# Interface changes in a nanobody against a DnaK suppressor protein

The target is a DnaK suppressor protein from Planctomycetota, or one domain of it: MKNESLKKEELEQFRKELLALRERLSGNVRYLTQAALNQNEEGLAGRAGSSIHPAELGSDNYEQEFTLSLVENEKEVLERVDAALKAIEEGTYGKCEMCGQRIPKIRLKAIPYATTCVKCAEESERQASRSE

The starting binder is a 116-residue nanobody, numbered sequentially rather than by an antibody scheme: QLQLVESGGGLVQAGGSMRLSCAASGSISGYIMGWHRQAPGKQRELVAAIVGDNPVYDDSVKGRFTISRDNTKNTVYLQMNSLKVEDTAVYYCARSPSYSFGPKYWGQGTQVTVSS

Structure prediction before any mutation:
């Protein structure tokens, strides 16, 4: 297939995937946020019938911090999904926002919310690592 | 830090098969795992990725290559069948977070050479 532009059918398929992903991630964020808050509110008492120390098994506190980290990651993906849906509406979906070149279709199949090609994505990650 | 080590490359005749492995020193669960390749003089290109249990392929390898993962062994595989001379490249394993724009960790690569 020539990769100069996405066909109308391909754009609609990606749009459907992005909408389905948005729905799933929104549910995950709601669920994970509630799970983290419930664990905070109830503490360990209701589940601490075992003799296993929480720190030794990645304790409920560790599990809560890990769960909250997952919520933050899913929110970031949601924001990018919304941006990708907007790009479809605006006719820019599939173009790298940094260099303007076409994003390969396989990359969009793997990451429908991708806004950059792999090269530009690597440059962004390298830049972020330096600033830390 | 996380290490990815590819193995299984080598010389194979056109039409032949080869299986690549990528062993990770840490968890691959929850990440996008991908196989990229770089032929001489060309840019590195993604040829297969697995998102959860859902594989995706470049059109040039679809039907010939199969990506799979074993999260209990932290290992990703690429089964390559019906190999062609144009599949000759260094193959790299990569791990990407789902929220990231690109791979954060790369292996050192394994050479695959397909002879006519």

The site is largely helical. Binder Ile32 in CDR1 lies against target Ile111, while Val51, Val56 and Asp58 in CDR2, with framework Leu46, cover target Ile106, Lys109 and Ala110. CDR3 reaches target Asn73, Glu76, Arg80, Arg107, Tyr113, Val118 and Ala121.

All structures and outcomes are computed rather than measured, and may be mistaken. Each variant is built from and compared with the best design so far, called the parent.

## D58W

With D58W in CDR2, predicted affinity falls sharply. Binder Asp58 rests against target Ile106, whereas the variant has no reliable docked position. Added bulk or lost negative charge could be responsible.

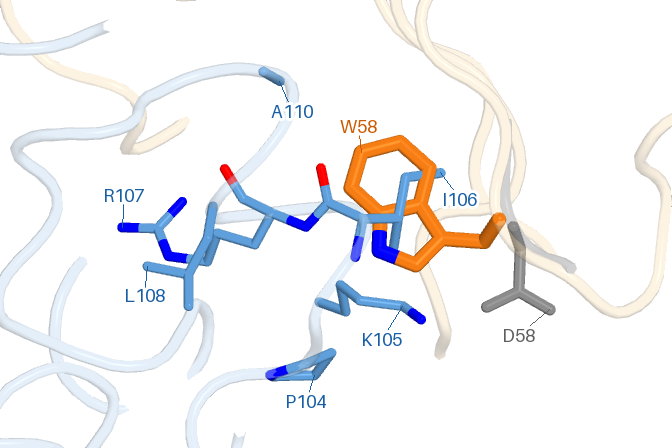
D58W overlaid on the parent's pose near target Lys105 and Ile106, with the old side chain gray, the new orange and the target's residues blue. Here and below, any dashes link polar atoms that lie close in one sampled model; a bond that most other predictions lack is treated as absent in the text.

## V56I/Y57F/Y99H

Consider V56I/Y57F/Y99H, which is expected to worsen binding greatly. In the parent, binder Val56 contacts target Lys109 and Ala110, binder Tyr57 grazes Ile106 and Lys109, and binder Tyr99 meets Asn73, Glu76 and Arg80. The variant cannot be placed with confidence, and no single change can be blamed.

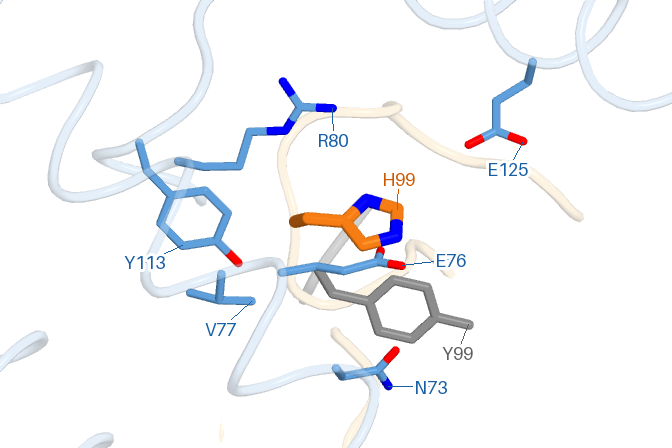
Y99H beside target Asn73, Glu76 and Arg80.

## Y99L

In the modelled complex, Y99L in CDR3 is a strongly affinity-reducing change. No dependable pose remains, suggesting that a smaller, purely hydrophobic side chain cannot replace tyrosine against the target's polar Asn73 and Glu76.

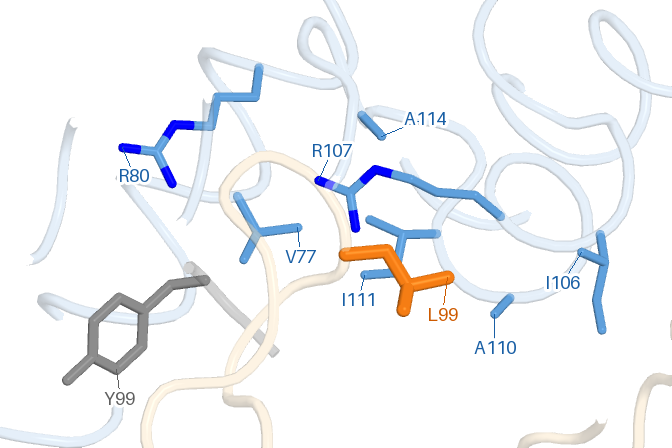
Y99L overlaid on the parent's pose, with target Val77, Arg80 and Arg107.

## S98Y

The S98Y variant is a tighter predicted binder than its parent. Binder position 98, in CDR3, keeps its backbone hydrogen bond to target Tyr113. The tyrosine also lies against target Glu74 and Val77 and hydrogen-bonds to Glu74, probably because its ring carries a hydroxyl farther than serine can reach. This variant becomes the parent.

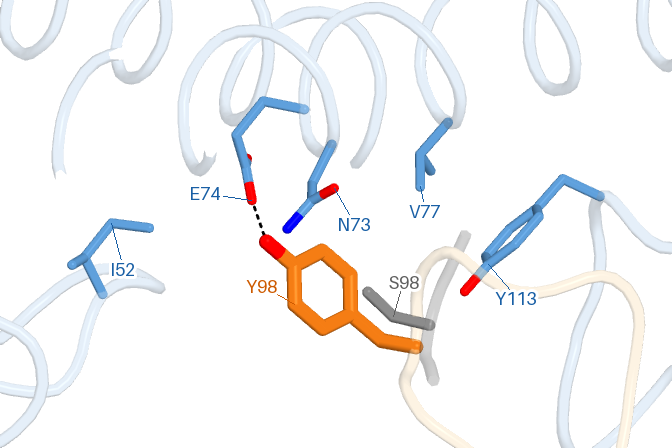
S98Y with target Glu74, Val77 and Tyr113.

## V56A/Y99F/K104E

Against the new parent, V56A/Y99F/K104E is computed to bind far worse. The changes trim the side chain facing target Lys109 and Ala110, remove a hydroxyl near Asn73, and put negative charge near Glu125. Any of these might contribute to the lack of a credible pose.

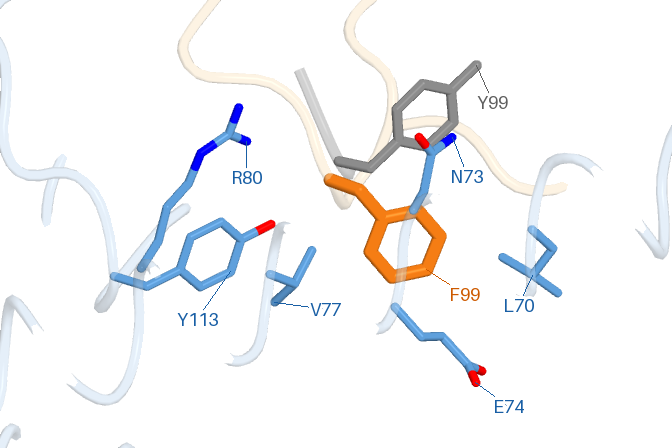
Y99F among target Asn73, Val77 and Arg80.

## Y99F

With Y99F alone, predicted affinity falls. The phenylalanine contacts target Asn73, Glu76 and Val77, but binder positions 99 and 100 lose their backbone hydrogen bonds to target Arg80. Binder Tyr98 also loses its bond to target Glu74 and its contact with Val77. The missing hydroxyl may therefore help to position this stretch of CDR3.

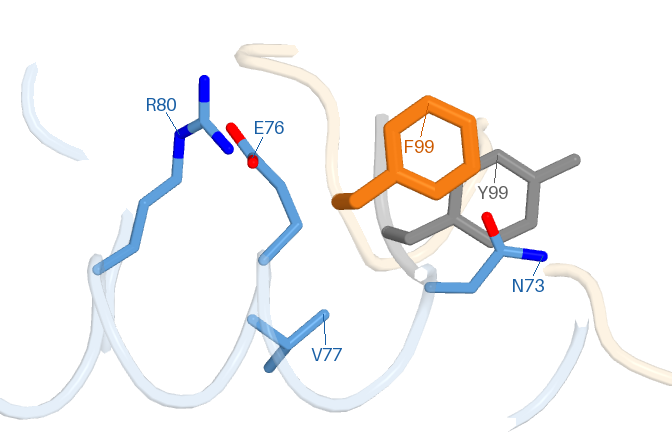
Y99F with target Asn73, Glu76, Val77 and Arg80.

## I32T

Consider I32T in CDR1, which is expected to weaken binding severely. Binder Ile32 makes a hydrophobic contact with target Ile111, which the smaller, more polar threonine presumably serves poorly. The variant's placement is uncertain.

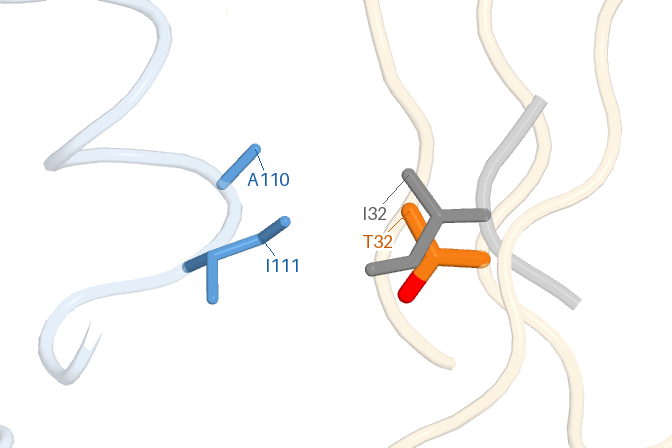
I32T beside target Ala110 and Ile111.

## Y99S/G102Q/P103I

For the modelled complex, Y99S/G102Q/P103I greatly reduces affinity. It removes the ring contacting target Asn73 and replaces a glycine and a proline that only brush the target but may shape CDR3. No reliable pose emerges, and the effects cannot be separated.

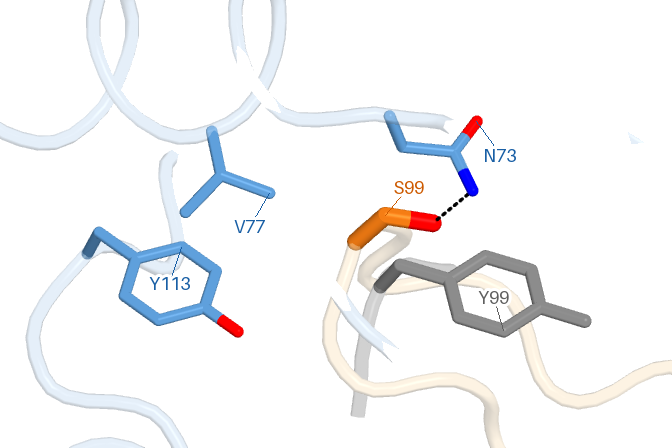
Y99S with target Asn73, Val77 and Tyr113.

## Y98K

Y98K gives a binder predicted to be about as tight as the parent. Lysine keeps the backbone bond to target Tyr113 but gives up Glu74 and Val77. Elsewhere, gains may offset losses: binder Ser100, for example, bonds to target Glu125 instead of Arg80, and binder Phe101 replaces Ile32 against target Ile111. The parent keeps Tyr98.

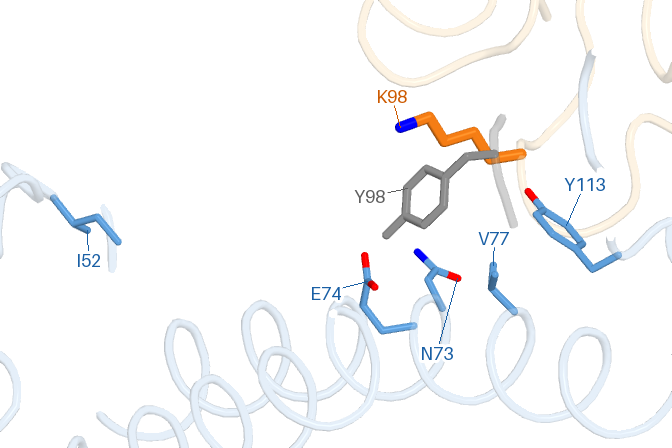
Y98K near target Glu74, Val77 and Tyr113.

## A49W/S100K/K104H

Relative to the parent, A49W/S100K/K104H has far worse computed binding. Binder Ala49 and Lys104 only skim target Ala110 and Glu125, respectively, while binder Ser100 makes a backbone bond to target Arg80. Tryptophan might crowd CDR2, or the new lysine repel Arg80, but no trustworthy pose is available to decide.

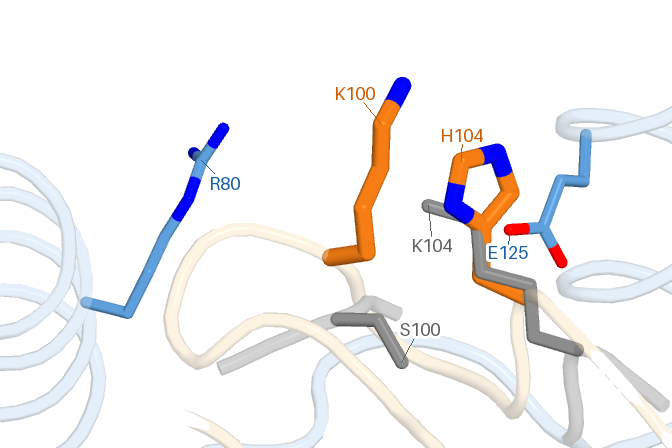
S100K/K104H with target Arg80 and Glu125.

## D58N

With D58N, predicted affinity drops steeply. Asparagine is nearly the same size as the aspartate lying against target Ile106, yet the docking becomes unreliable. This points to charge, plausibly because target Lys105 and Lys109 make the area positive, although the packing contact alone does not explain the result.

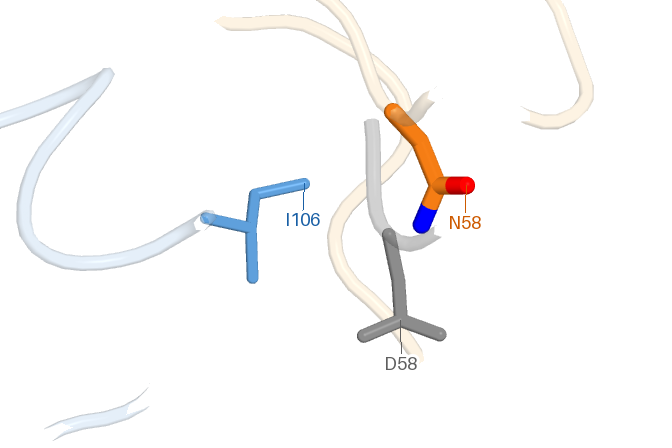
D58N beside target Ile106.

## S29R/I32F/D58Y

Consider S29R/I32F/D58Y, which is expected to impair binding greatly. Binder Ser29 has no lasting target contact, while the other changes put aromatic rings at the positions facing target Ile111 and Ile106. The complex is poorly defined, consistent with earlier replacements of binder Ile32 and Asp58, though no cause is isolated.

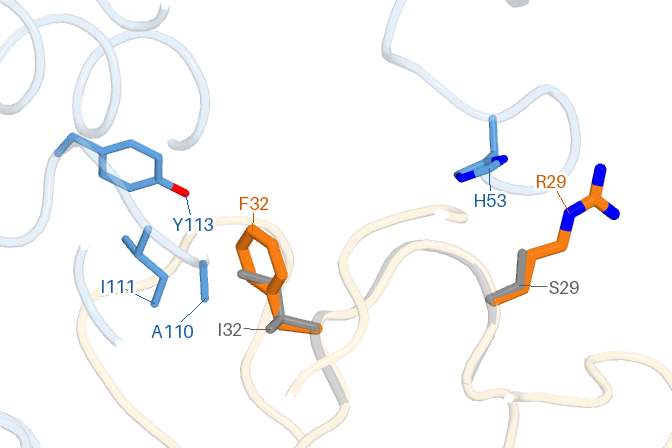
S29R/I32F overlaid on the parent's pose near target His53, Ile111 and Tyr113.

## S100D

In the modelled complex, S100D is an affinity-reducing change. Binder position 100 loses its backbone bond to target Arg80 and only grazes Ala121 and Glu125, the latter perhaps repelling it. Neighbouring CDR3 residues lose hydrogen bonds to target Glu74 and Arg80. New bonds from binder Tyr57 and Asp59 to target lysines apparently do not compensate.

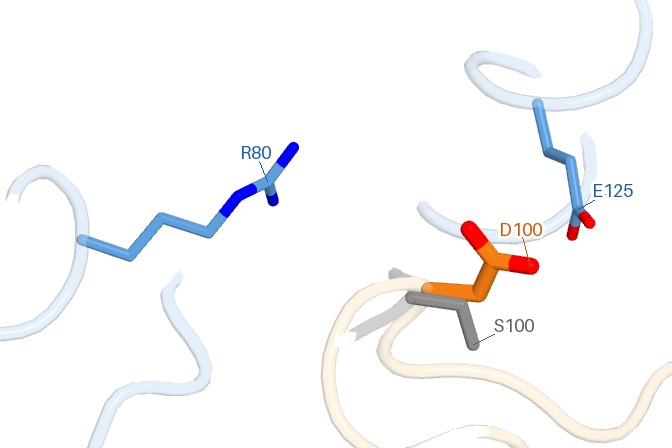
S100D with target Arg80 and Glu125.

## D58H

Compared with the parent, D58H is computed to bind far worse. Again, replacing the aspartate beside target Ile106 leaves no convincing pose. Tryptophan, asparagine and histidine differ in size but all lack negative charge, strengthening the inference that charge matters here.

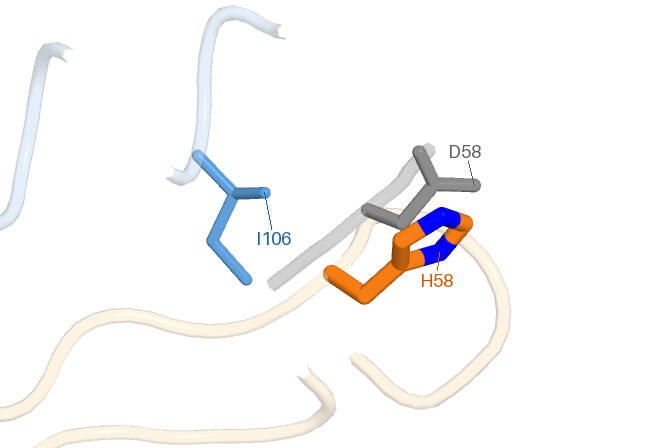
D58H beside target Ile106.

## Y98I

With Y98I, predicted affinity rises. The pose shifts, and isoleucine trades target Glu74 and Val77 for Phe66, Ser69 and Leu70, keeping the backbone bond to Tyr113. This largely hydrophobic patch plausibly suits an aliphatic side chain. Other contacts change too: binder Val56 gains target Ile106, while binder Ile32 leaves Ile111. This variant becomes the parent.

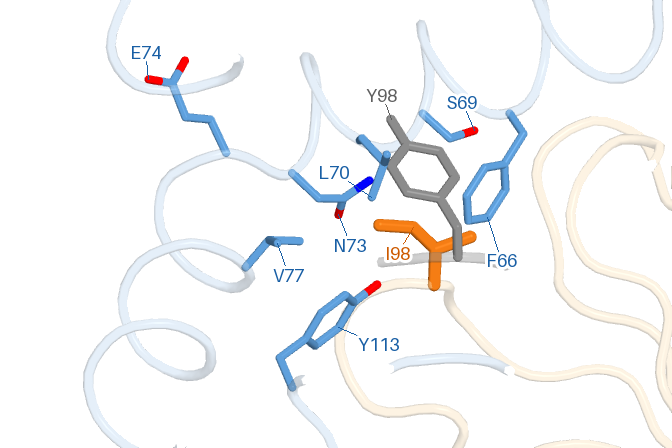
Y98I with target Phe66, Ser69, Leu70 and Tyr113.

## I98Y/F101L/G102A

I98Y/F101L/G102A yields a tighter predicted binder than its parent and is retained. The pose shifts again, returning binder Tyr98 to target Glu74 and Val77, Ile32 to target Ile111, and Asp58 to target Ile106. Where binder Phe101 lay against target Arg107, Ala110 and Ile111, leucine meets Arg80, Tyr113 and Ala114, preserving the backbone bond to Arg107. Binder Ala102 adds a methyl group and settles against target Ala121 and Glu122, which glycine only brushed. Since restoring tyrosine alone would recreate the earlier parent, the gain appears to require F101L/G102A, although their separate contributions are unknown.

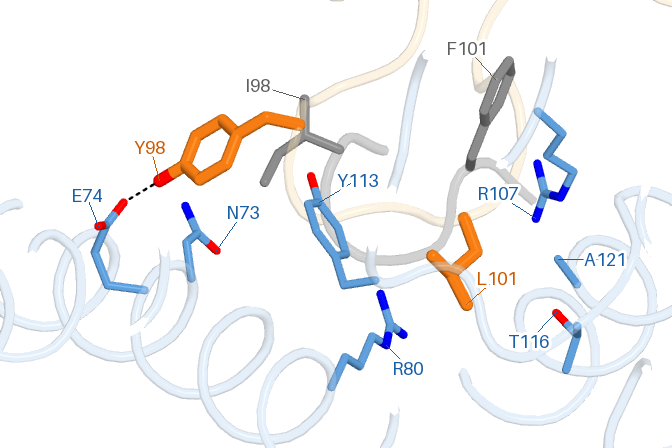
I98Y/F101L among target Glu74, Arg80, Arg107 and Tyr113.

## S98Y/F101L/G102A and the target's preferences

The best design overall carries S98Y/F101L/G102A and is predicted to bind far better than the start, with a confidently modelled interface: QLQLVESGGGLVQAGGSMRLSCAASGSISGYIMGWHRQAPGKQRELVAAIVGDNPVYDDSVKGRFTISRDNTKNTVYLQMNSLKVEDTAVYYCARSPYYSLAPKYWGQGTQVTVSS

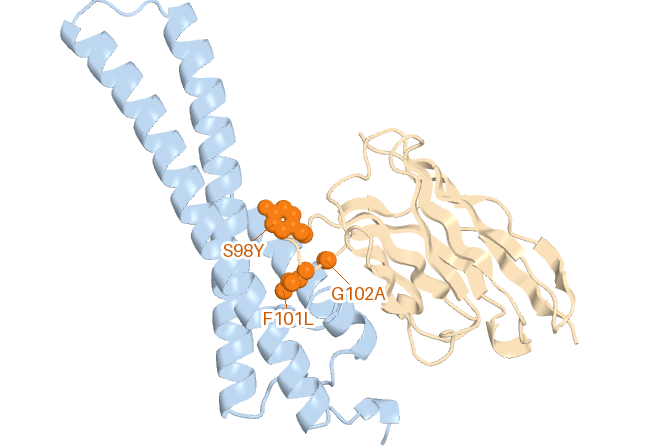
The final complex, with the target pale blue, the binder pale orange and the S98Y/F101L/G102A side chains as orange spheres.

The predictions favor a binder whose CDR3 makes backbone hydrogen bonds to target Tyr113, Arg80 and Arg107 from positions 98, 99 and 101. Binder position 98 is adaptable: tyrosine and isoleucine each find a useful surface, and lysine is tolerated. Position 99 prefers tyrosine, even over phenylalanine, and position 100 prefers serine to aspartate. Leucine at 101 with alanine at 102 is favored as a pair alongside Tyr98.

Outside CDR3, the predictions favor hydrophobic Ile32 against target Ile111 and acidic Asp58 beside target Ile106. Binder Leu46, Val51 and Val56 supply further hydrophobic contacts, though none is varied alone. The changes to avoid are removing the charge at 58, making 32 smaller and polar, and taking the ring or hydroxyl from 99.